A binder for this site had to cover exposed aromatic and aliphatic side chains while accommodating the charged groups and loop backbone around them, since burying a polar group without a partner can offset the gain from hydrophobic packing. The target was a DUF4288 domain-containing protein from Pedobacter, possibly a single domain of it, and the binder was a 64-residue minibinder.

Target sequence: MKWFVVRYIYQIITGEGDHAPQFDEQLRLIVSEDSTEALLKAEAQAEGFHLPFRNCRGEMVTWNFICVADLYEIQSPTDGSELASVLHEPVDVDAFLANVNQHKSYLQELLPFSTPSIKLF

Starting binder: MIRFTEVELPDGYSAVVEEDSEDPEAVRIHVFRPEGRIINKIIARREGTEPLTAEDVLFFIAQN

Co-folded model of the target and the binder:
């Protein structure tokens, strides 16, 4: 049995769907004998991951499956496994790094001592 | 068995918590604006199996 990462694309539809389109991109692990069986398994399971439900306004919310957009084999996942790699060549490097630093700052708020004030002296 | 539980949040926001009795610590939290549009989907593991409160949901939102 081999491990695969599969990228699923859904459109989220709320009520009549007369709102700006919303999409959900999901990465899921699939265990299968080979890539062909993994793709068939992924496509067969895709609609079963999301049951319809009503939101608090009584509107139906659904994940409409669009496609499997990516599938690749990985080694059995362990601590430190690389699941995905994305190469960027941004036109505006400063804007790219500003966004990265914004995400870093958010994550740093999870730390109990996000500033070094205790160790200054 | 899949269950959906509604949780009211401040300022007219709301959440719908999805639970599966076969993995009771796992929750999928869907967060909605007052007008009903989804703004977030959070996958988390809770400690224990007690129903999530608004405070619990706000905690998970703050972590994401």
């Amino acid at each position: 049995m081999k491990w695969f990462v599969v990228r699923y694309i859904y459109q989220i539809i709320t009520g009549e769907g007369d709102h700006a389109p919303q999409f959900d991109e999901q990465l899921r692990l699939i265990v299968s004998e080979d890539s062909t069986e993994a793709l068939l398994k992924a496509e067969a399971q895709a609609e079963g991951f999301h049951l319809p439900f009503r939101n608090c306004r009584g509107e139906m919310v659904t994940w409409n499956f669009i496609c499997v957009a990516d599938l690749y084999e990985i080694q059995s996942p362990t601590d430190g496994s690389e699941l995905a790699s994305v190469l960027h060549e941004p036109v505006d490097v400063d804007a790219f790094l500003a966004n990265v630093n914004q995400h870093k700052s958010y994550l740093q708020e999870l730390l109990p001592f996000s500033t070094p004030s205790i160790k200054l002296f | 068995m899949i269950r959906f539980t509604e949780v009211e949040l401040p300022d007219g926001y709301s959440a719908v918590v999805e639970e599966d009795s076969e993995d009771p610590e796992a929750v999928r939290i869907h967060v909605f604006r007052p007008e009903g549009r989804i703004i977030n989907k959070i996958i988390a593991r809770r400690e224990g199996t007690e129903p999530l409160t608004a405070e619990d949901v706000l905690f998970f939102i703050a972590q994401n």

All structures and binding effects came from computation rather than measurement. Each candidate was made from, and compared with, the template, meaning the best design at that point. Residues belong to the binder unless assigned to the target.

## Candidate 1: positions 18 and 41

E18->P with K41->R was predicted to bind far worse, and no reliable binding pose emerged. In the template, K41 formed a salt bridge with target D24, while E18 had no stable target contact. Arginine retains the charge, but proline removes a backbone hydrogen-bond donor and may have disrupted strand 2.

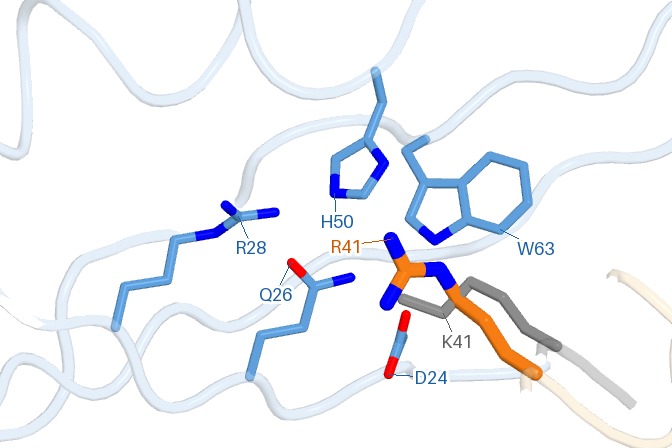
K41->R is shown near target D24, Q26 and R28, with the old side chain gray, the new one orange and target residues blue. The close-ups each come from a single predicted structure, whose polar contacts are dashed; some don't hold up in repeat predictions, and the text doesn't count them.

## Candidate 2: positions 15, 32 and 37

The mutations A15->P, F32->A and R37->E were computed to be strongly unfavorable. The binder could not be placed with confidence. F32 had packed against target F53, N55 and V61, and R37 against target Q22. The lost ring, the reversed charge or the proline in strand 2 could each have contributed.

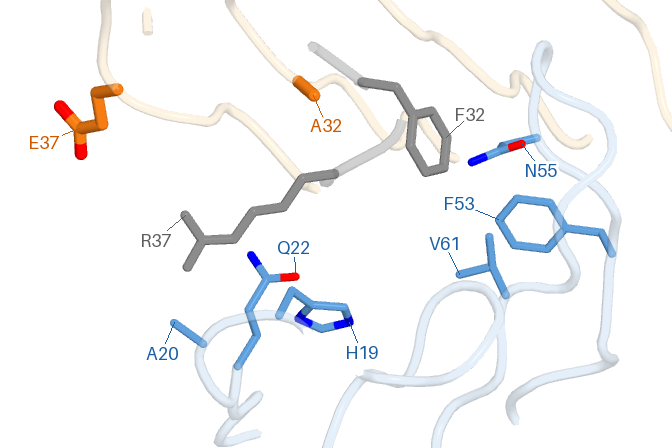
R37->E and F32->A are overlaid on the template's pose near target H19, Q22, F53, N55 and V61.

## Candidate 3: positions 2, 6 and 15

Combining I2->F, E6->L and A15->L worsened predicted binding. Positions 2 and 6 on strand 1 still contacted target L51 and C56, respectively, but position 15 lost its marginal contact with target C56 and the pose shifted. The added hydrophobic bulk found no new partners.

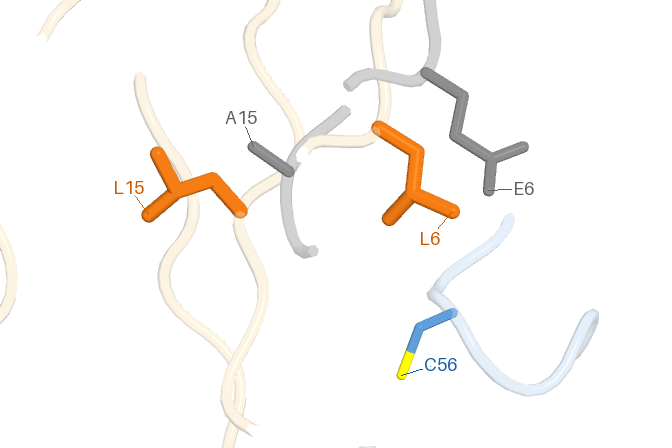
E6->L and A15->L are shown with target C56.

## Candidate 4: positions 30, 32 and 37

With H30->F, F32->Q and R37->M, the binder was predicted to bind better. On strand 3, F30 kept histidine's contacts with target F53 and W63, and its nonpolar ring probably suited these aromatics. Q32 gave up target F53 and V61 but packed against target N55 and C56, hydrogen-bonding to the latter's backbone. Loop residue 37 moved from target Q22 to T14 and H19. All three mutations entered the template.

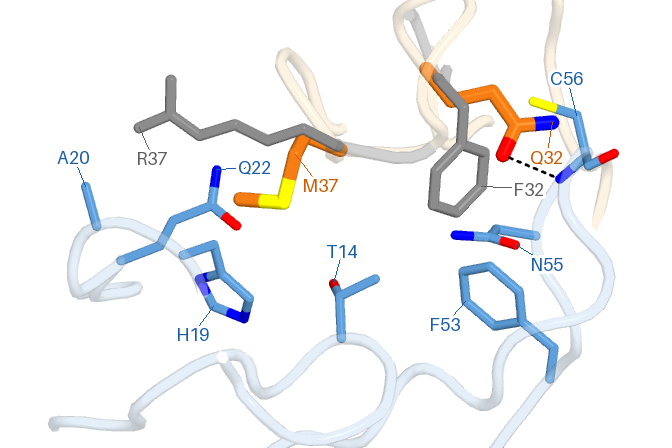
R37->M and F32->Q are shown with target T14, H19, Q22, F53, N55 and C56.

## Candidate 5: positions 4, 6 and 64

F4->I, E6->M and N64->M together were computed to be highly unfavorable. F4 had spanned target L51 and F53, whereas isoleucine reached only the latter. M6 added target N55 to its contact with C56, but terminal residue 64 lost its backbone hydrogen bond to target Y106. Reduced hydrophobic coverage was one plausible cause.

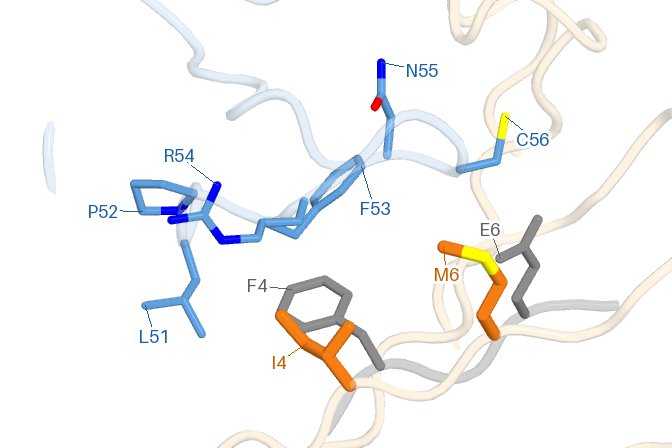
F4->I and E6->M are shown along target residues L51 to C56.

## Candidate 6: positions 33 and 58

The pair R33->N and L58->Q was computed to be favorable. Loop residue 33 only grazed target C56 before and after, while helix residue 58 switched from target I118 to F121. L9 and I61 also gained packing against target F121, and the N64 backbone hydrogen-bonded to target K119. The benefit may have come from a better-seated target C-terminus. Both mutations were carried forward.

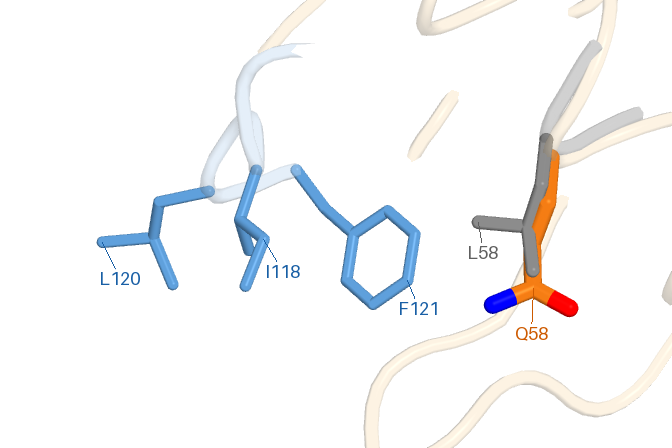
L58->Q is shown with target I118, L120 and F121.

## Candidate 7: positions 28 and 61

Predicted binding was worse after R28->L and I61->Y. Leucine removed a positive charge near the target's own R28, but also the hydrogen bonds to target H50 and the target F49 backbone. Y61 rested against target L120, giving up isoleucine's packing on target K119 and F121 and its backbone hydrogen bond. The lost bonds may have outweighed any electrostatic relief.

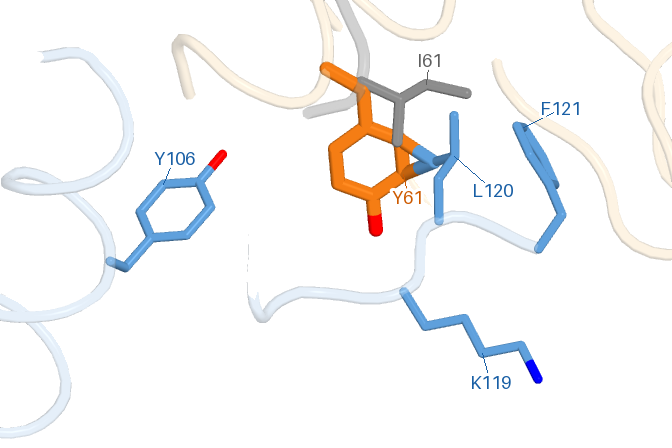
I61->Y is shown with target Y106, K119, L120 and F121.

## Candidate 8: positions 2, 13 and 32

A candidate carrying I2->R, Y13->K and Q32->F was predicted to bind worse. R2 still lay against target L51, although a charged residue is a less natural partner for leucine. K13 lost tyrosine's contact with target F121, from which L9 and V31 also separated. F32 recovered its original packing at the expense of the hydrogen bond to target C56.

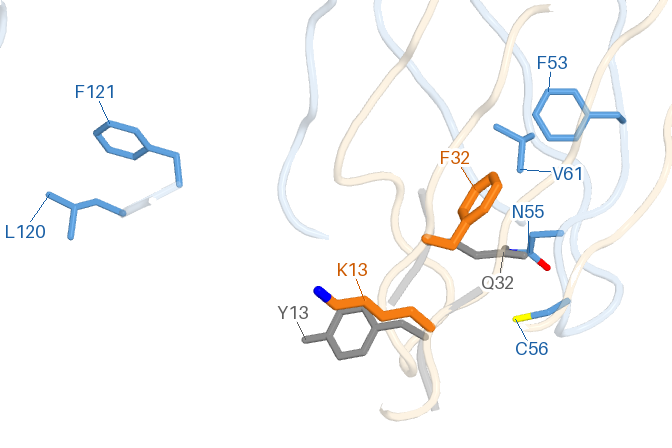
Q32->F and Y13->K are shown with target F53, N55, C56, V61, L120 and F121.

## Candidate 9: positions 8, 30 and 32

E8->R, F30->Y and Q32->F were jointly computed to be unfavorable. R8 merely brushed target C56, and F32 again traded a hydrogen bond for packing. Y30 stayed against target F53 and W63, but R28 lost its bond to the target F49 backbone, possibly disturbed by the added hydroxyl.

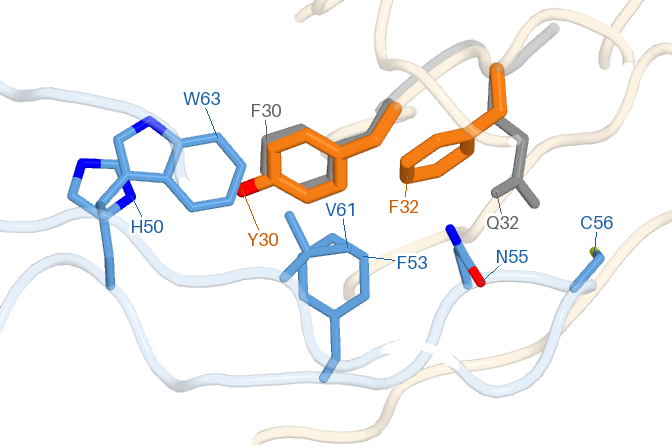
Q32->F and F30->Y are shown with target H50, F53, N55, C56, V61 and W63.

## Candidate 10: positions 13, 32 and 61

Introducing Y13->H, Q32->S and I61->N gave worse predicted binding. H13 and N61 still touched target F121, but as more polar partners, and N61 hydrogen-bonded to the target K119 backbone without packing against that residue. S32 made no lasting contact, probably because it was too short to reach target C56.

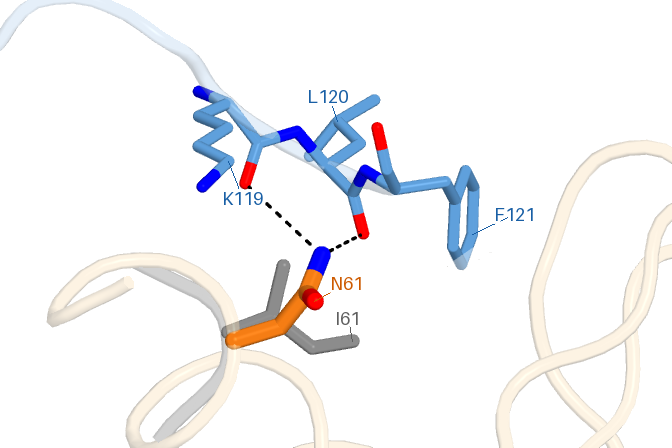
I61->N is shown with target K119, L120 and F121.

## Candidate 11: positions 21, 30 and 58

The combination of S21->D, F30->Y and Q58->E was computed to be unfavorable. Position 21 stayed out of contact, and E58 left target F121, perhaps repelled by the terminal carboxylate. Y30 preserved the aromatic packing, but as in candidate 9, the R28 bond to target F49 disappeared.

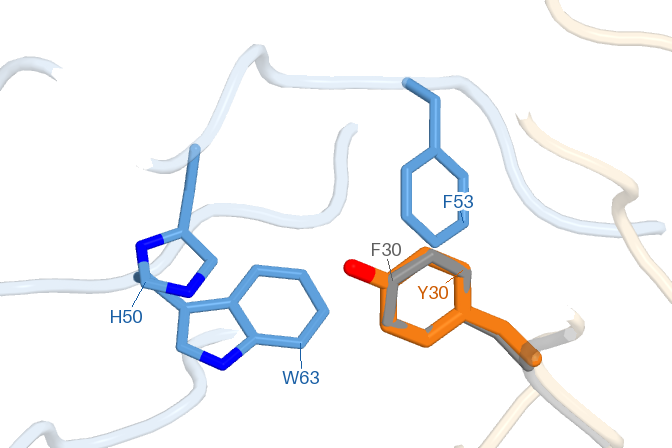
F30->Y is shown with target H50, F53 and W63.

## Candidate 12: positions 6 and 9

E6->A plus L9->I was predicted to bind worse. A6 packed against target C56, which glutamate had only skimmed, while I9 lost leucine's contact with target F121. The pose shifted, and Q32 exchanged its contacts with target N55 and C56 for a hydrogen bond to target T14. These modest strand 1 mutations thus appeared to affect the fit more widely.

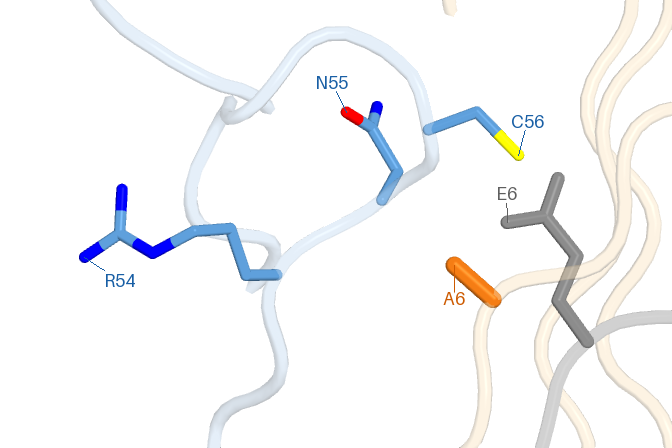
E6->A is shown with target R54, N55 and C56.

## Candidate 13: positions 4, 9 and 16

For F4->H, L9->Q and V16->F, the computed effect was strongly unfavorable. H4 kept target L51 and F53 as neighbors but was more polar, and F16 extended valine's contact with target F53 through to C56. Q9, Y13 and V31 all lost target F121. The larger footprint at position 16 apparently could not compensate.

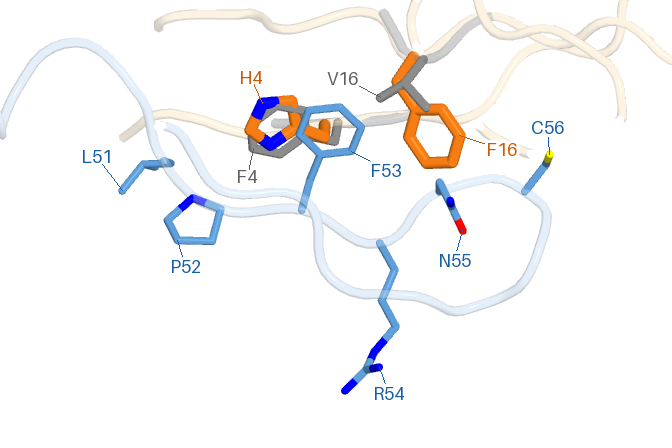
V16->F and F4->H are shown along target residues L51 to C56.

## Candidate 14: positions 32 and 63

Pairing Q32->F with Q63->L was predicted to weaken binding. Helix residue 63 progressed from a glancing contact with target L110 to packing against it. F32 again covered target F53, N55 and V61 without hydrogen-bonding to C56, and I38 lost target F53. This recurring pattern suggested that the amide was more useful here than a ring.

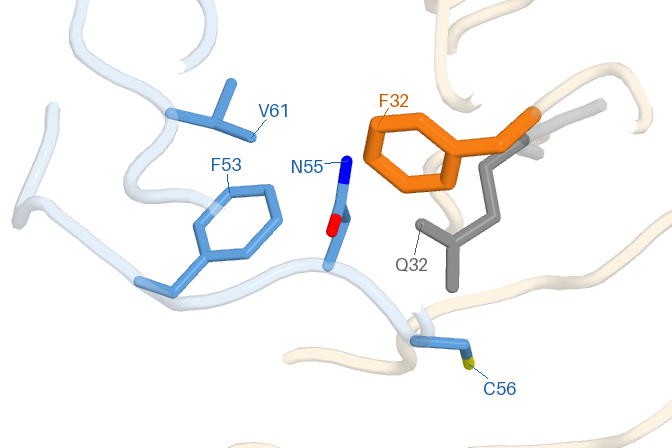
Q32->F is shown with target F53, N55, C56 and V61.

## Candidate 15: positions 28 and 36

R28->H with G36->D was predicted to bind much worse, leaving no dependable pose. Histidine may have been too short for arginine's hydrogen bonds to target F49 and H50. The G36 backbone had bonded to target N55, and a side chain there may have strained the loop or crowded the target.

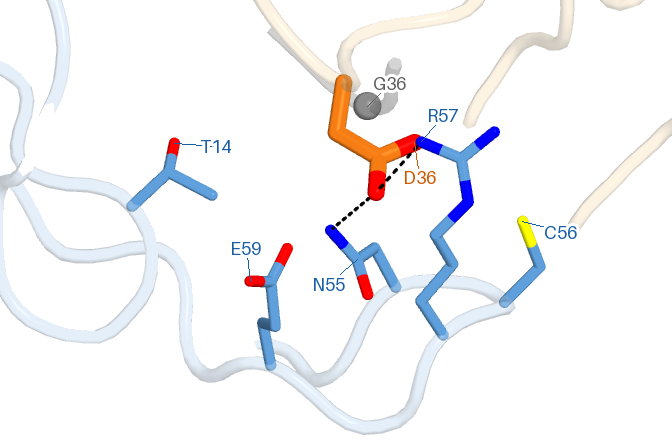
G36->D is shown with target T14, N55, C56, R57 and E59.

## Candidate 16: positions 2 and 32

The conservative mutations I2->V and Q32->N were computed to be unfavorable. V2 retained target L51, but N32 had no persistent contact, and the P34 backbone lost its hydrogen bond to target R57. An amide one methylene shorter apparently could not reach the target C56 backbone.

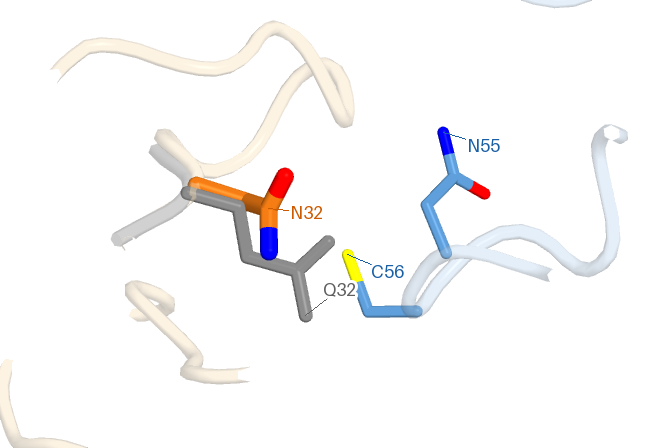
Q32->N is shown with target N55 and C56.

## Candidate 17: positions 14 and 40

Binding was predicted to be worse with S14->T and N40->L. Threonine firmed up a faint contact with target C56. On strand 4, leucine lost asparagine's light contact with target K119, and the N64 bond to that lysine also disappeared, which may have outweighed the added packing.

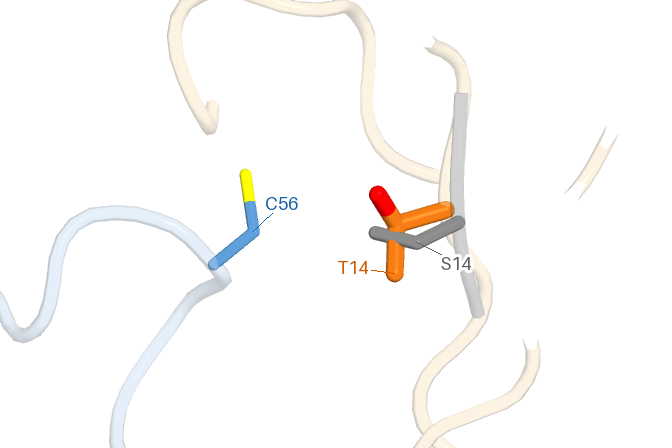
S14->T is shown with target C56.

## Candidate 18: positions 61 and 63

I61->Y and Q63->I left predicted binding essentially unchanged. Residue 61 abandoned target K119 and F121 for a backbone hydrogen bond to target Y106, and I63 packed against target L110, which glutamine had scarcely reached. These gains may have balanced the losses, which included V31 and I39 leaving target F121. The template was retained.

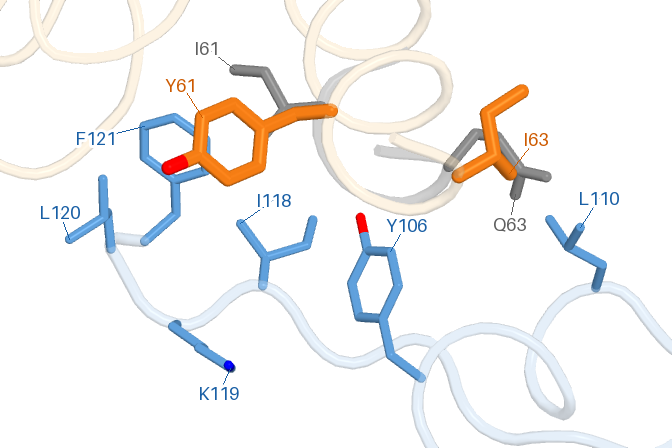
I61->Y and Q63->I are shown with target Y106, L110 and I118 to F121.

## Candidate 19: positions 16 and 40

Together, V16->E and N40->R were computed to be unfavorable. E16 remained against target F53, placing a carboxylate beside a nonpolar ring, with a likely desolvation cost. Residue 40 swapped a marginal contact with target K119 for one with L120, and V31 lost target F121.

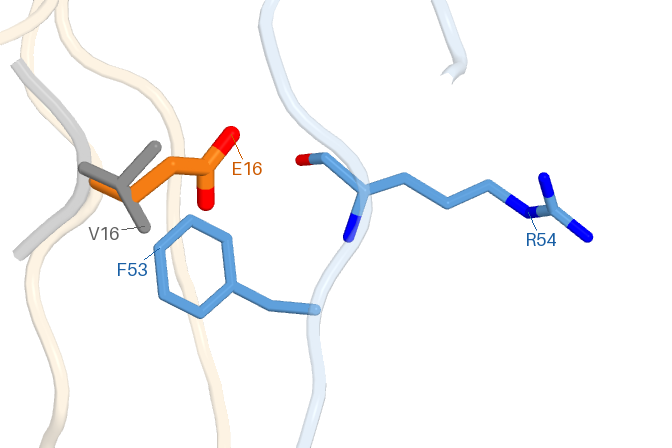
V16->E is shown with target F53 and R54.

## Final design

Candidate 6 was the best design overall, carrying H30->F, F32->Q, R33->N, R37->M and L58->Q. It was predicted to bind far better than the starting binder, with a confidently modelled interface.

Final binder: MIRFTEVELPDGYSAVVEEDSEDPEAVRIFVQNPEGMIINKIIARREGTEPLTAEDVQFFIAQN

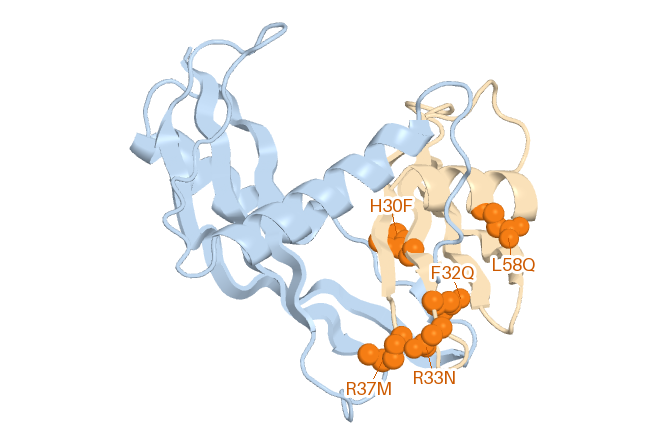
The final complex is shown with the target pale blue, the binder pale orange and side chains that differ from the start as orange spheres.

## What the predictions favored

Because mutations were always combined, preferences at individual positions remained inferences. The predictions favored nonpolar coverage of target L51, F53 and W63, supplied by I2, F4, V16, F30 and I38. They also favored enclosing target F121 with L9, P10, Y13, V31, I39, I61 and an uncharged Q58, although candidate 18 suggested that the helix could use target Y106 and L110 instead.

Among polar contacts, the models favored long side chains: glutamine at 32 for the target C56 backbone, and arginine at 28 for target F49 and H50, despite the nearby like charge. The final design also kept the K41 salt bridge to target D24, M37 against target T14 and H19, and backbone hydrogen bonds from P34, G36 and I38 to target R57, N55 and Q22, respectively.

The predictions argued against prolines in strand 2, replacing G36, shorter or aromatic residues at 32, a hydroxyl on the ring at 30, and polar or charged substitutions facing either hydrophobic patch.